Shaping a nanobody against a transposase IS4-like protein

Our starting design is a nanobody that lies across two helices and the adjoining loops of a transposase IS4-like domain-containing protein from Sulfolobaceae. Nothing here has been made or tested: structures and binding effects alike are predictions.

Target: MLLLAFVTQVNGMTKDEVVKALVEQVVAMGFKVRLMTLDAGFYTIDVLNFVSQFKYVIAVPVGDVKVYEEFDGEYETNSKRHRRDEQVKFRLLVYSKEKVRRKKRTLVYFARATNLDLPKGRC

Starting nanobody: EVQLVESGGGQVETGGSLRLSCQASGSISSFAYIAWFRQRPGKEREFVATILIKFGSTTYGSSVKGRFTISRDNAKSTVYLQMNSLKPEDTAVYYCYALSYYDDSWGQGTQVTVSS

Structure prediction before any mutation:
């Protein structure tokens, strides 16, 4: 079944307000919210706090976590920008992929925040 | 597995009120949301109201907005549906539904009958 939902974004809406509105629309249509997958624009403390009661995967800019190796473990958000009581813990998954340009090979890293308990390759 | 038990259904006159309860077998504080659905005779199950547990925000179906109120009591592991200004078209079996990280669950349903 194709499920279509959208929110008309109003200036000043925060990312967590957008996610809440989408969840409310899906539930009001009578559908279950089984898993949320969100792009890196939604990697914020407020979104992480809201989605913690659902299953989720959120793309994470690798520069925000600075983990440049394959990784699967608990991660806590950076305390330099947030008070200790505003920090959030989640499962951080970091993958690498070899990129070839002009016959040069480099590793590119991709990161995800999740609360799924499946093996990394299945997230 | 979480079990949900509805209560508070019955027969009431047009314009009357009822309060439905949905009691969970465990704490509701970890749920993503709890919702009420209803099924009128010969109709598909339809959305009535939901509460997002962590933040307390509520959403209502258009046919009940302004007349019904969803609320919760975490200490009693219970969600309520206060139904005011009842109409004959509110006659239905009302179902409680809960979604958590691990599973979802439906209650058995409770009959509400609104007489003319």
């Amino acid at each position: 079944m194709l499920l279509l939902a959208f929110v008309t974004q109003v200036n000043g809406m925060t990312k967590d307000e957008v996610v809440k509105a989408l969840v409310e629309q899906v539930v009001a249509m009578g559908f279950k919210v089984r898993l949320m997958t969100l792009d890196a624009g939604f990697y914020t403390i407020d979104v992480l706090n809201f989605v913690s009661q659902f299953k989720y995967v959120i793309a994470v800019p690798v520069g925000d976590v600075k983990v440049y190796e394959e990784f699967d473990g608990e991660y806590e958000t950076n305390s330099k920008r947030h008070r200790r009581d505003e920090q959030v813990k989640f499962r951080l998954l970091v993958y690498s992929k070899e990129k070839v340009r002009r016959k040069k090979r480099t590793l590119v890293y991709f990161a995800r925040a999740t609360n799924l308990d499946l093996p990394k390759g299945r997230c | 597995e979480v079990q949900l038990v509805e209560s508070g259904g019955g027969q009431v006159e047009t314009g009357g009120s009822l309060r439905l309860s949905c009691q969970a077998s465990g704490s509701i504080s970890s749920f993503a949301y709890i919702a009420w659905f209803r099924q009128r005779p010969g109709k598909e199950r339809e959305f009535v109201a939901t509460i997002l547990i962590k933040f307390g925000s509520t959403t209502y179906g258009s046919s009940v907005k302004g007349r019904f109120t969803i609320s919760r009591d975490n200490a009693k592991s219970t969600v309520y549906l206060q139904m005011n200004s009842l109409k004959p078209e509110d006659t239905a079996v009302y179902y409680c539904y809960a979604l958590s990280y691990y599973d979802d669950s439906w209650g058995q349903g409770t009959q509400v009958t609104v007489s003319s």

Numbering runs sequentially along each chain, with no antibody scheme. The binder's CDR1 rests on target V27, V33, Q53 and F54, its CDR2 lies along the helices, and its CDR3 reaches target K32, R34 and K55. We compare each variant with the best design so far, the template. Mutations are always in the binder.

1. We begin with F55Y and L99E. Binder F55 lies against target K20, N49 and F50, and binder L99 against target V33 and F54. Scored against the target, the variant shows a large predicted loss in affinity. It has no reliable placement, so we cannot read new contacts or separate the mutations.

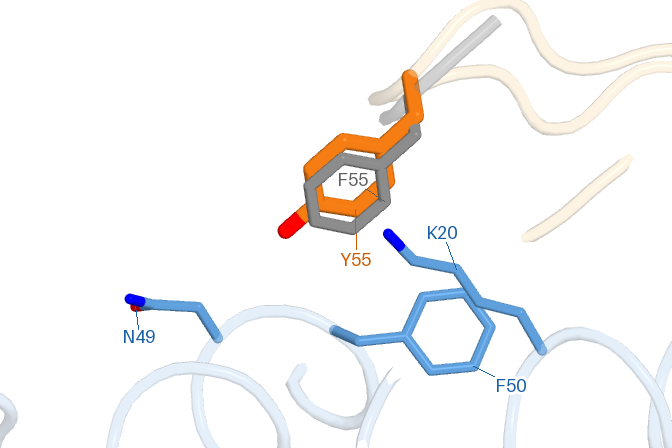
F55Y laid onto the template's pose near target K20, N49 and F50, with the old side chain gray, the new orange and target residues blue. Each close-up shows one of several predicted models, with close polar atoms joined by dashes; some don't hold up in repeat predictions, and the text doesn't count them.

2. Next come Y101V and D104W. Binder Y101 touches target K55 and hydrogen-bonds to the N115 backbone, while binder D104 forms salt bridges with target K32 and R34. The variant shows greatly reduced predicted binding, and its pose is uncertain. Losing an acid beside basic residues is one plausible cost.

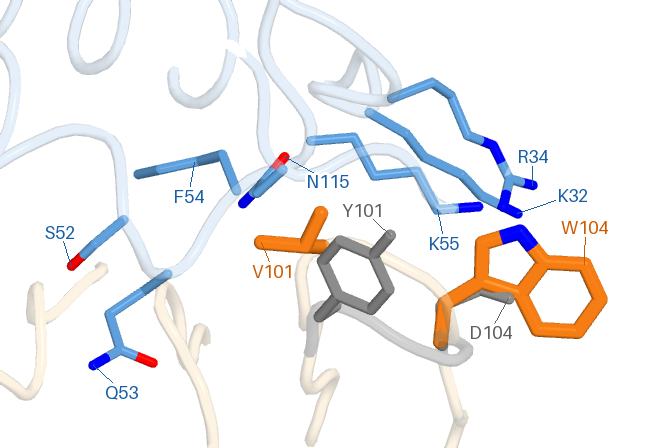
Y101V and D104W overlaid on the template's pose, near target K32, R34, K55 and N115.

3. Now take S30D with Y33F. Binder S30 grazes target Q53, and binder Y33 covers target V27, V33 and F54. Predicted recognition is much poorer, with no dependable pose. Either the missing hydroxyl or the added charge could be responsible.

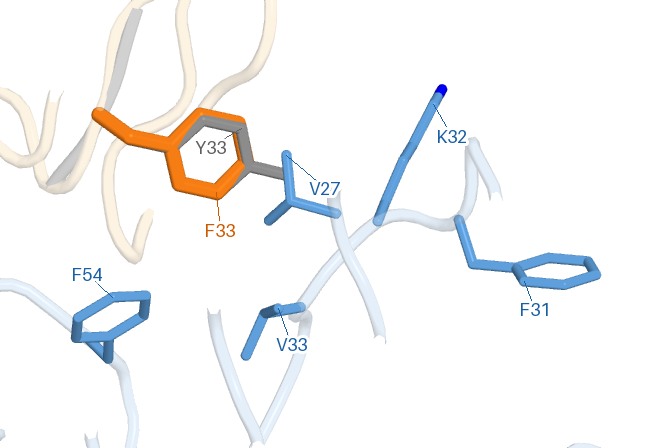
Y33F overlaid on the template's pose, near target V27, V33 and F54.

4. In CDR3 we try S100N and Y101R. Binder S100 brushes target Q53, and Y101 reaches target K55 and N115. The result is a predicted gain in affinity, and this becomes the template. N100 still only brushes Q53, but R101 hydrogen-bonds to the target's S52 backbone, pairs backbone to backbone with Q53, and rests against F54 and K55. These bonds may anchor the loop, though neither mutation is tested alone. Elsewhere, binder L52 gains target K20, binder Y33 and L99 lose target V33, and binder K54 loses its bond to target S52.

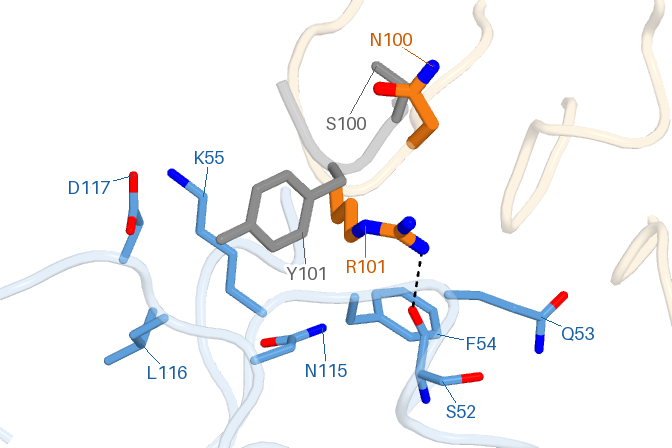
Y101R and S100N beside target S52, Q53, F54 and K55.

5. Consider L52V with R101M. Binder L52 sits against target K20, E24 and F50, and R101 bonds to the target backbone. Modelled binding is sharply reduced, and no convincing pose emerges. Valine has less reach and methionine cannot donate a side-chain hydrogen bond, so both may contribute.

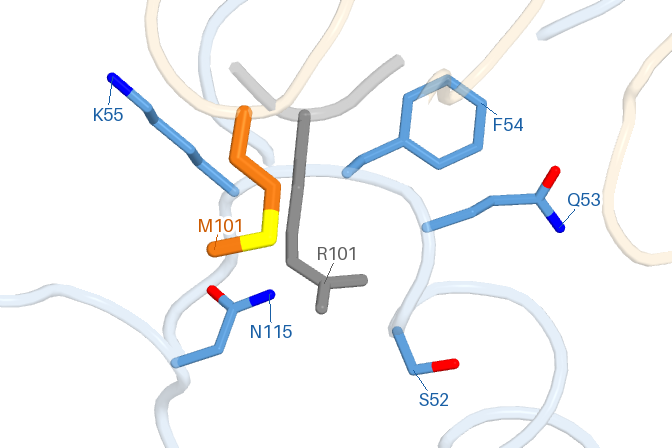
R101M near target S52, Q53 and F54.

6. S57N changes a binder serine that hydrogen-bonds to target E24 in the starting design. Predicted recognition is better, and we carry the mutation forward. N57 only skims target K20 and E24, so the contacts do not explain the gain.

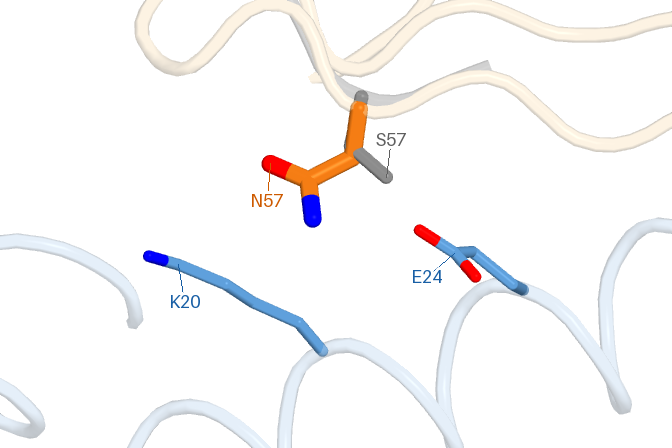
S57N beside target K20 and E24.

7. Here we combine Y33F, T50N, F55W and R101N. Binder Y33 and T50 meet target V27, F55 meets target K20, N49 and F50, and R101 holds the S52 backbone. We see a large computed loss in affinity and no trustworthy pose. With so much of the interface altered, no single cause stands out.

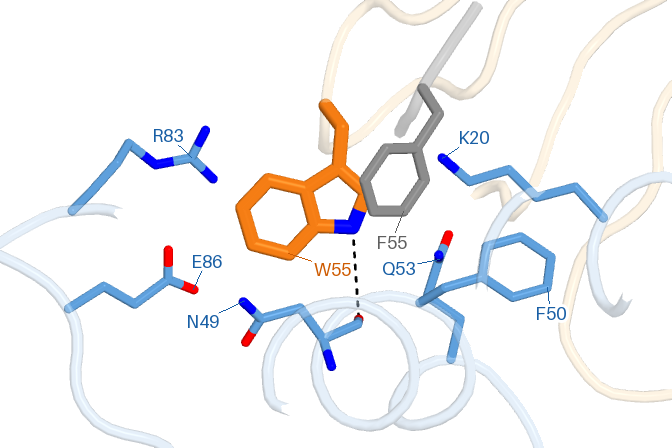
F55W near target K20, N49 and F50.

8. The next set is T50A, L52P, L99N and D104L. Binder T50 touches target V27, L52 touches target K20, E24 and F50, and L99 and D104 both meet target K32. Predicted binding falls steeply, leaving the placement unresolved. Proline may distort CDR2, and leucine cannot keep the salt bridge.

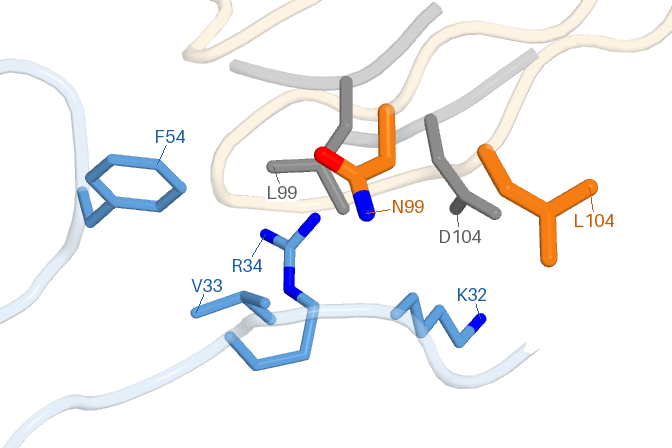
L99N and D104L overlaid on the template's pose, near target K32, V33, R34 and F54.

9. We turn to A32G, Y33V, A35E and T58E. Binder A32 touches target Q53 and F54, Y33 covers target V27 and F54, A35 grazes V27, and T58 has no lasting contact. Recognition is predicted to be far poorer, without a reliable pose. Smaller side chains and a nearby charge may suit this hydrophobic patch badly.

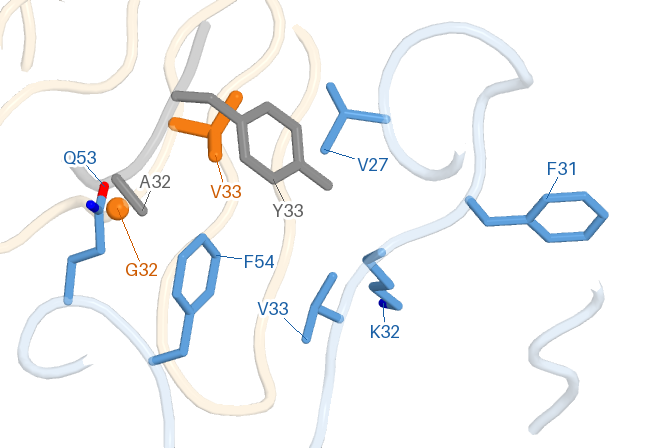
Y33V and A32G near target V27, Q53 and F54.

10. A32F alone replaces the binder alanine nestled against target Q53 and F54. The prediction is a large loss in affinity, with no settled pose. The likely reason is that a phenyl ring cannot fit where a methyl group sits.

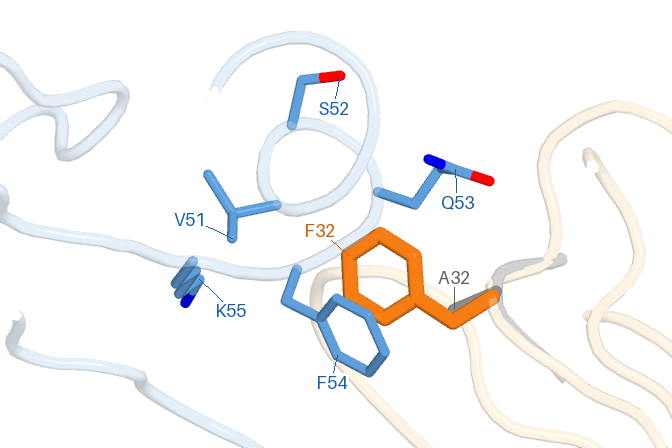
A32F overlaid on the template's pose, near target Q53 and F54.

11. F55Y and L99E return, now with T58I and D103Y. Binder F55 meets target K20, N49 and F50, and L99 now meets target K32 and F54. Binder T58 has no lasting contact, and D103 grazes target R34. The variant shows improved predicted binding, and all four mutations enter the template. Y55 keeps K20 and F50, while E99 touches target V33 and hydrogen-bonds to its backbone. I58 brushes target E24, and Y103 makes no consistent contact. The new backbone bond may help, but F55Y and L99E fared badly in variant 1, so the accompanying or intervening mutations evidently matter.

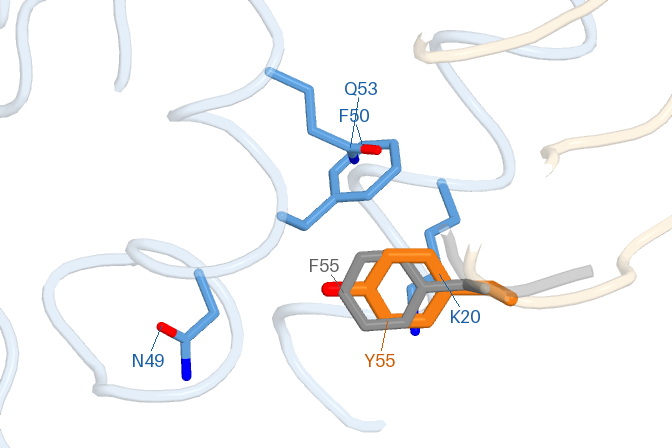
F55Y beside target K20, N49 and F50.

12. Now we apply Y33P, T50N, N57G and N100I. Binder Y33 and T50 lie against target V27, N57 skims target K20 and E24, and N100 skims target Q53. Modelled recognition is much poorer, and the pose is uncertain. Proline removes an aromatic ring and constrains the backbone, though the other mutations may share the blame.

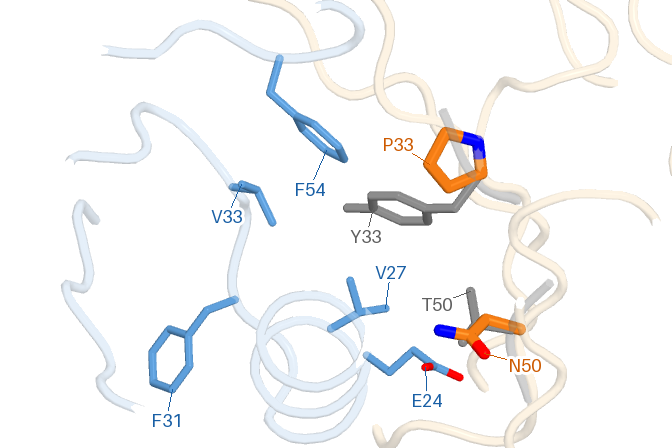
Y33P and T50N overlaid on the template's pose, near target E24, V27 and F54.

13. T50I and Y55L change binder residues that touch target V27 and target K20 and F50, respectively. The predicted loss in affinity is large. I50 reaches target E24 as well as V27, but L55 keeps only K20. Binder F37 shifts from target G30 to V27, binder F47 loses V27, binder K54 gains target Q53, and R101 loses its S52 bond. Extra bulk at 50 or the missing ring at 55 may be tilting the whole nanobody.

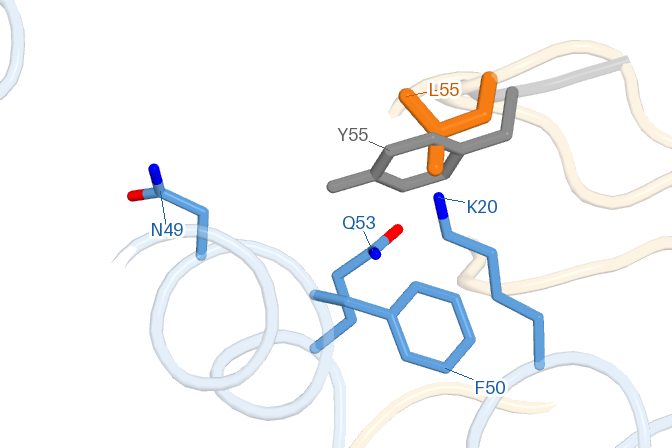
Y55L beside target K20 and F50.

14. Next are Y33L, T50F, Y55D and E99L. Binder Y33 and T50 contact target V27, Y55 contacts target K20 and F50, and E99 bonds to the target's V33 backbone. Computed binding is greatly reduced, with no credible pose. The lost tyrosine rings and the lost backbone bond are all possible causes.

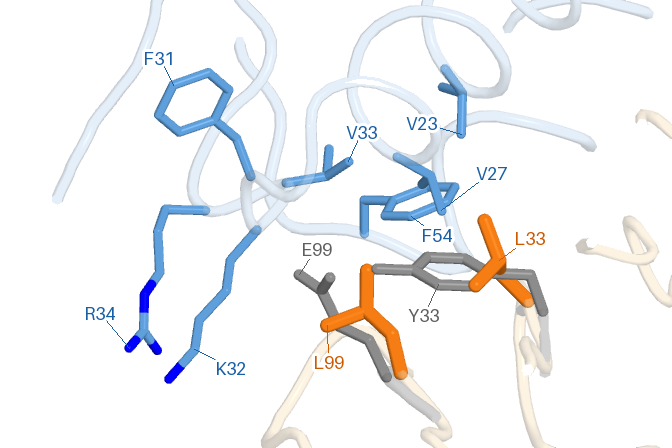
E99L and Y33L overlaid on the template's pose, near target V27, V33 and F54.

15. R101F alone replaces the binder arginine that bonds to the backbone of target S52 and Q53 and touches F54. Predicted recognition is poorer. F101 keeps the Q53 backbone pairing and lies against target F54, K55 and N115, but the S52 bond is gone. That suggests arginine's hydrogen bond is worth more than the added ring contact.

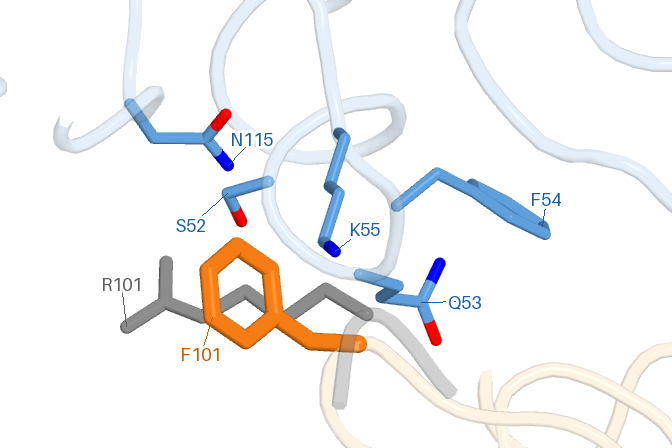
R101F beside target S52, Q53, F54, K55 and N115.

16. We pair Y33R with Y55F. Binder Y33 covers target V27 and F54, and Y55 rests on target K20 and F50. Predicted affinity drops heavily, and no firm pose is found. Since earlier templates carry phenylalanine at 55, the charge on the hydrophobic patch is the likelier cause, though it is not isolated.

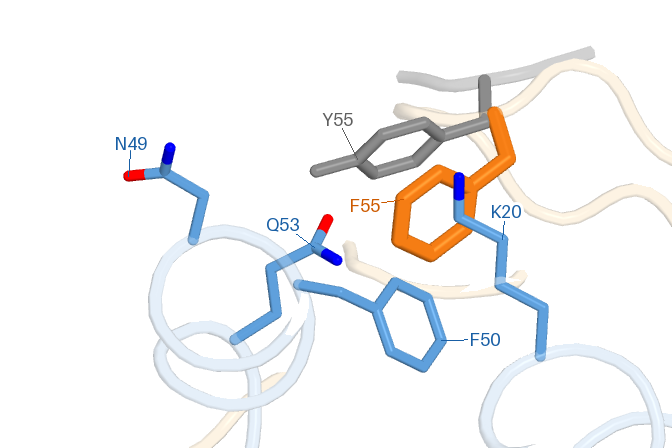
Y55F overlaid on the template's pose, near target K20 and F50.

17. Take Y97W with N100G. Binder Y97 lies against target K32, and N100 brushes target Q53. Predicted binding is much reduced, again without a reliable pose. The larger ring may crowd the lysine, or glycine may loosen CDR3.

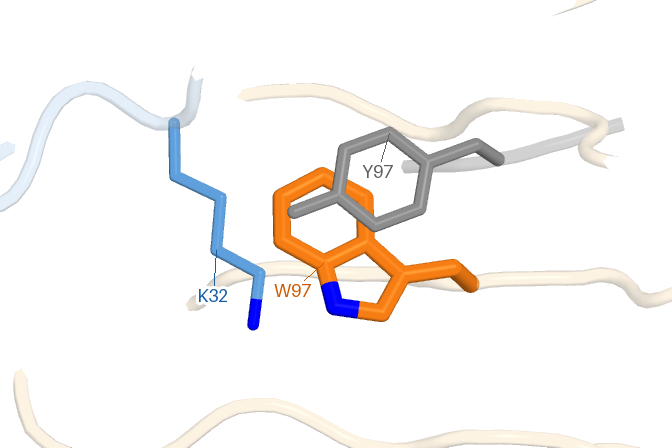
Y97W near target K32.

The best design is therefore variant 11, carrying F55Y, S57N, T58I, L99E, S100N, Y101R and D103Y. It is predicted to bind far better than the start, with a confidently modelled interface.

Final nanobody: EVQLVESGGGQVETGGSLRLSCQASGSISSFAYIAWFRQRPGKEREFVATILIKYGNITYGSSVKGRFTISRDNAKSTVYLQMNSLKPEDTAVYYCYAENRYYDSWGQGTQVTVSS

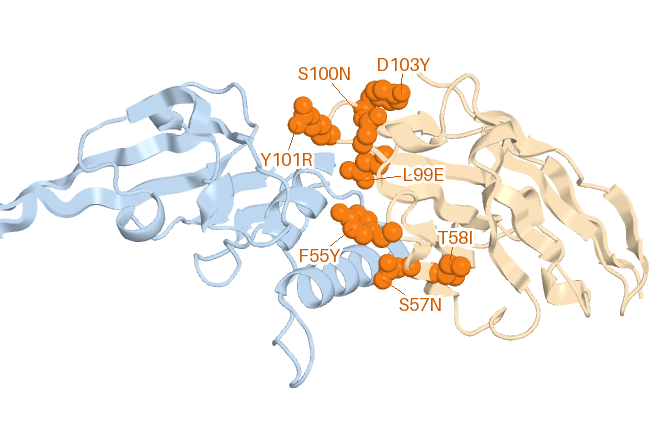
The final complex, with the target pale blue, the binder pale orange and the changed side chains as orange spheres.

So what does this target want? The predictions favor covering its hydrophobic patch around V27 and F54 with tyrosine at binder 33, flanked by a small alanine at 32 and threonine at 50. Framework F37 and F47 extend that cover over target G30, V27 and A28. Against target K20 and F50, the favored residues are leucine at binder 52 and an aromatic ring at 55. Near target E24, asparagine is preferred to serine at binder 57, and binder T59 supplies a hydrogen bond.

In CDR3, the predictions favor polar side chains that reach the target's backbone: arginine at 101 for target S52 and, in the final context, glutamate at 99 for target V33. Binder Y97 and an acidic D104 hold target K32.

The clearest things to avoid are a bulky ring at binder 32 and phenylalanine in place of arginine at 101. Every variant altering binder 33, 50, 52, 97 or 104 also fares far worse, but always alongside other mutations, so those preferences are less certain.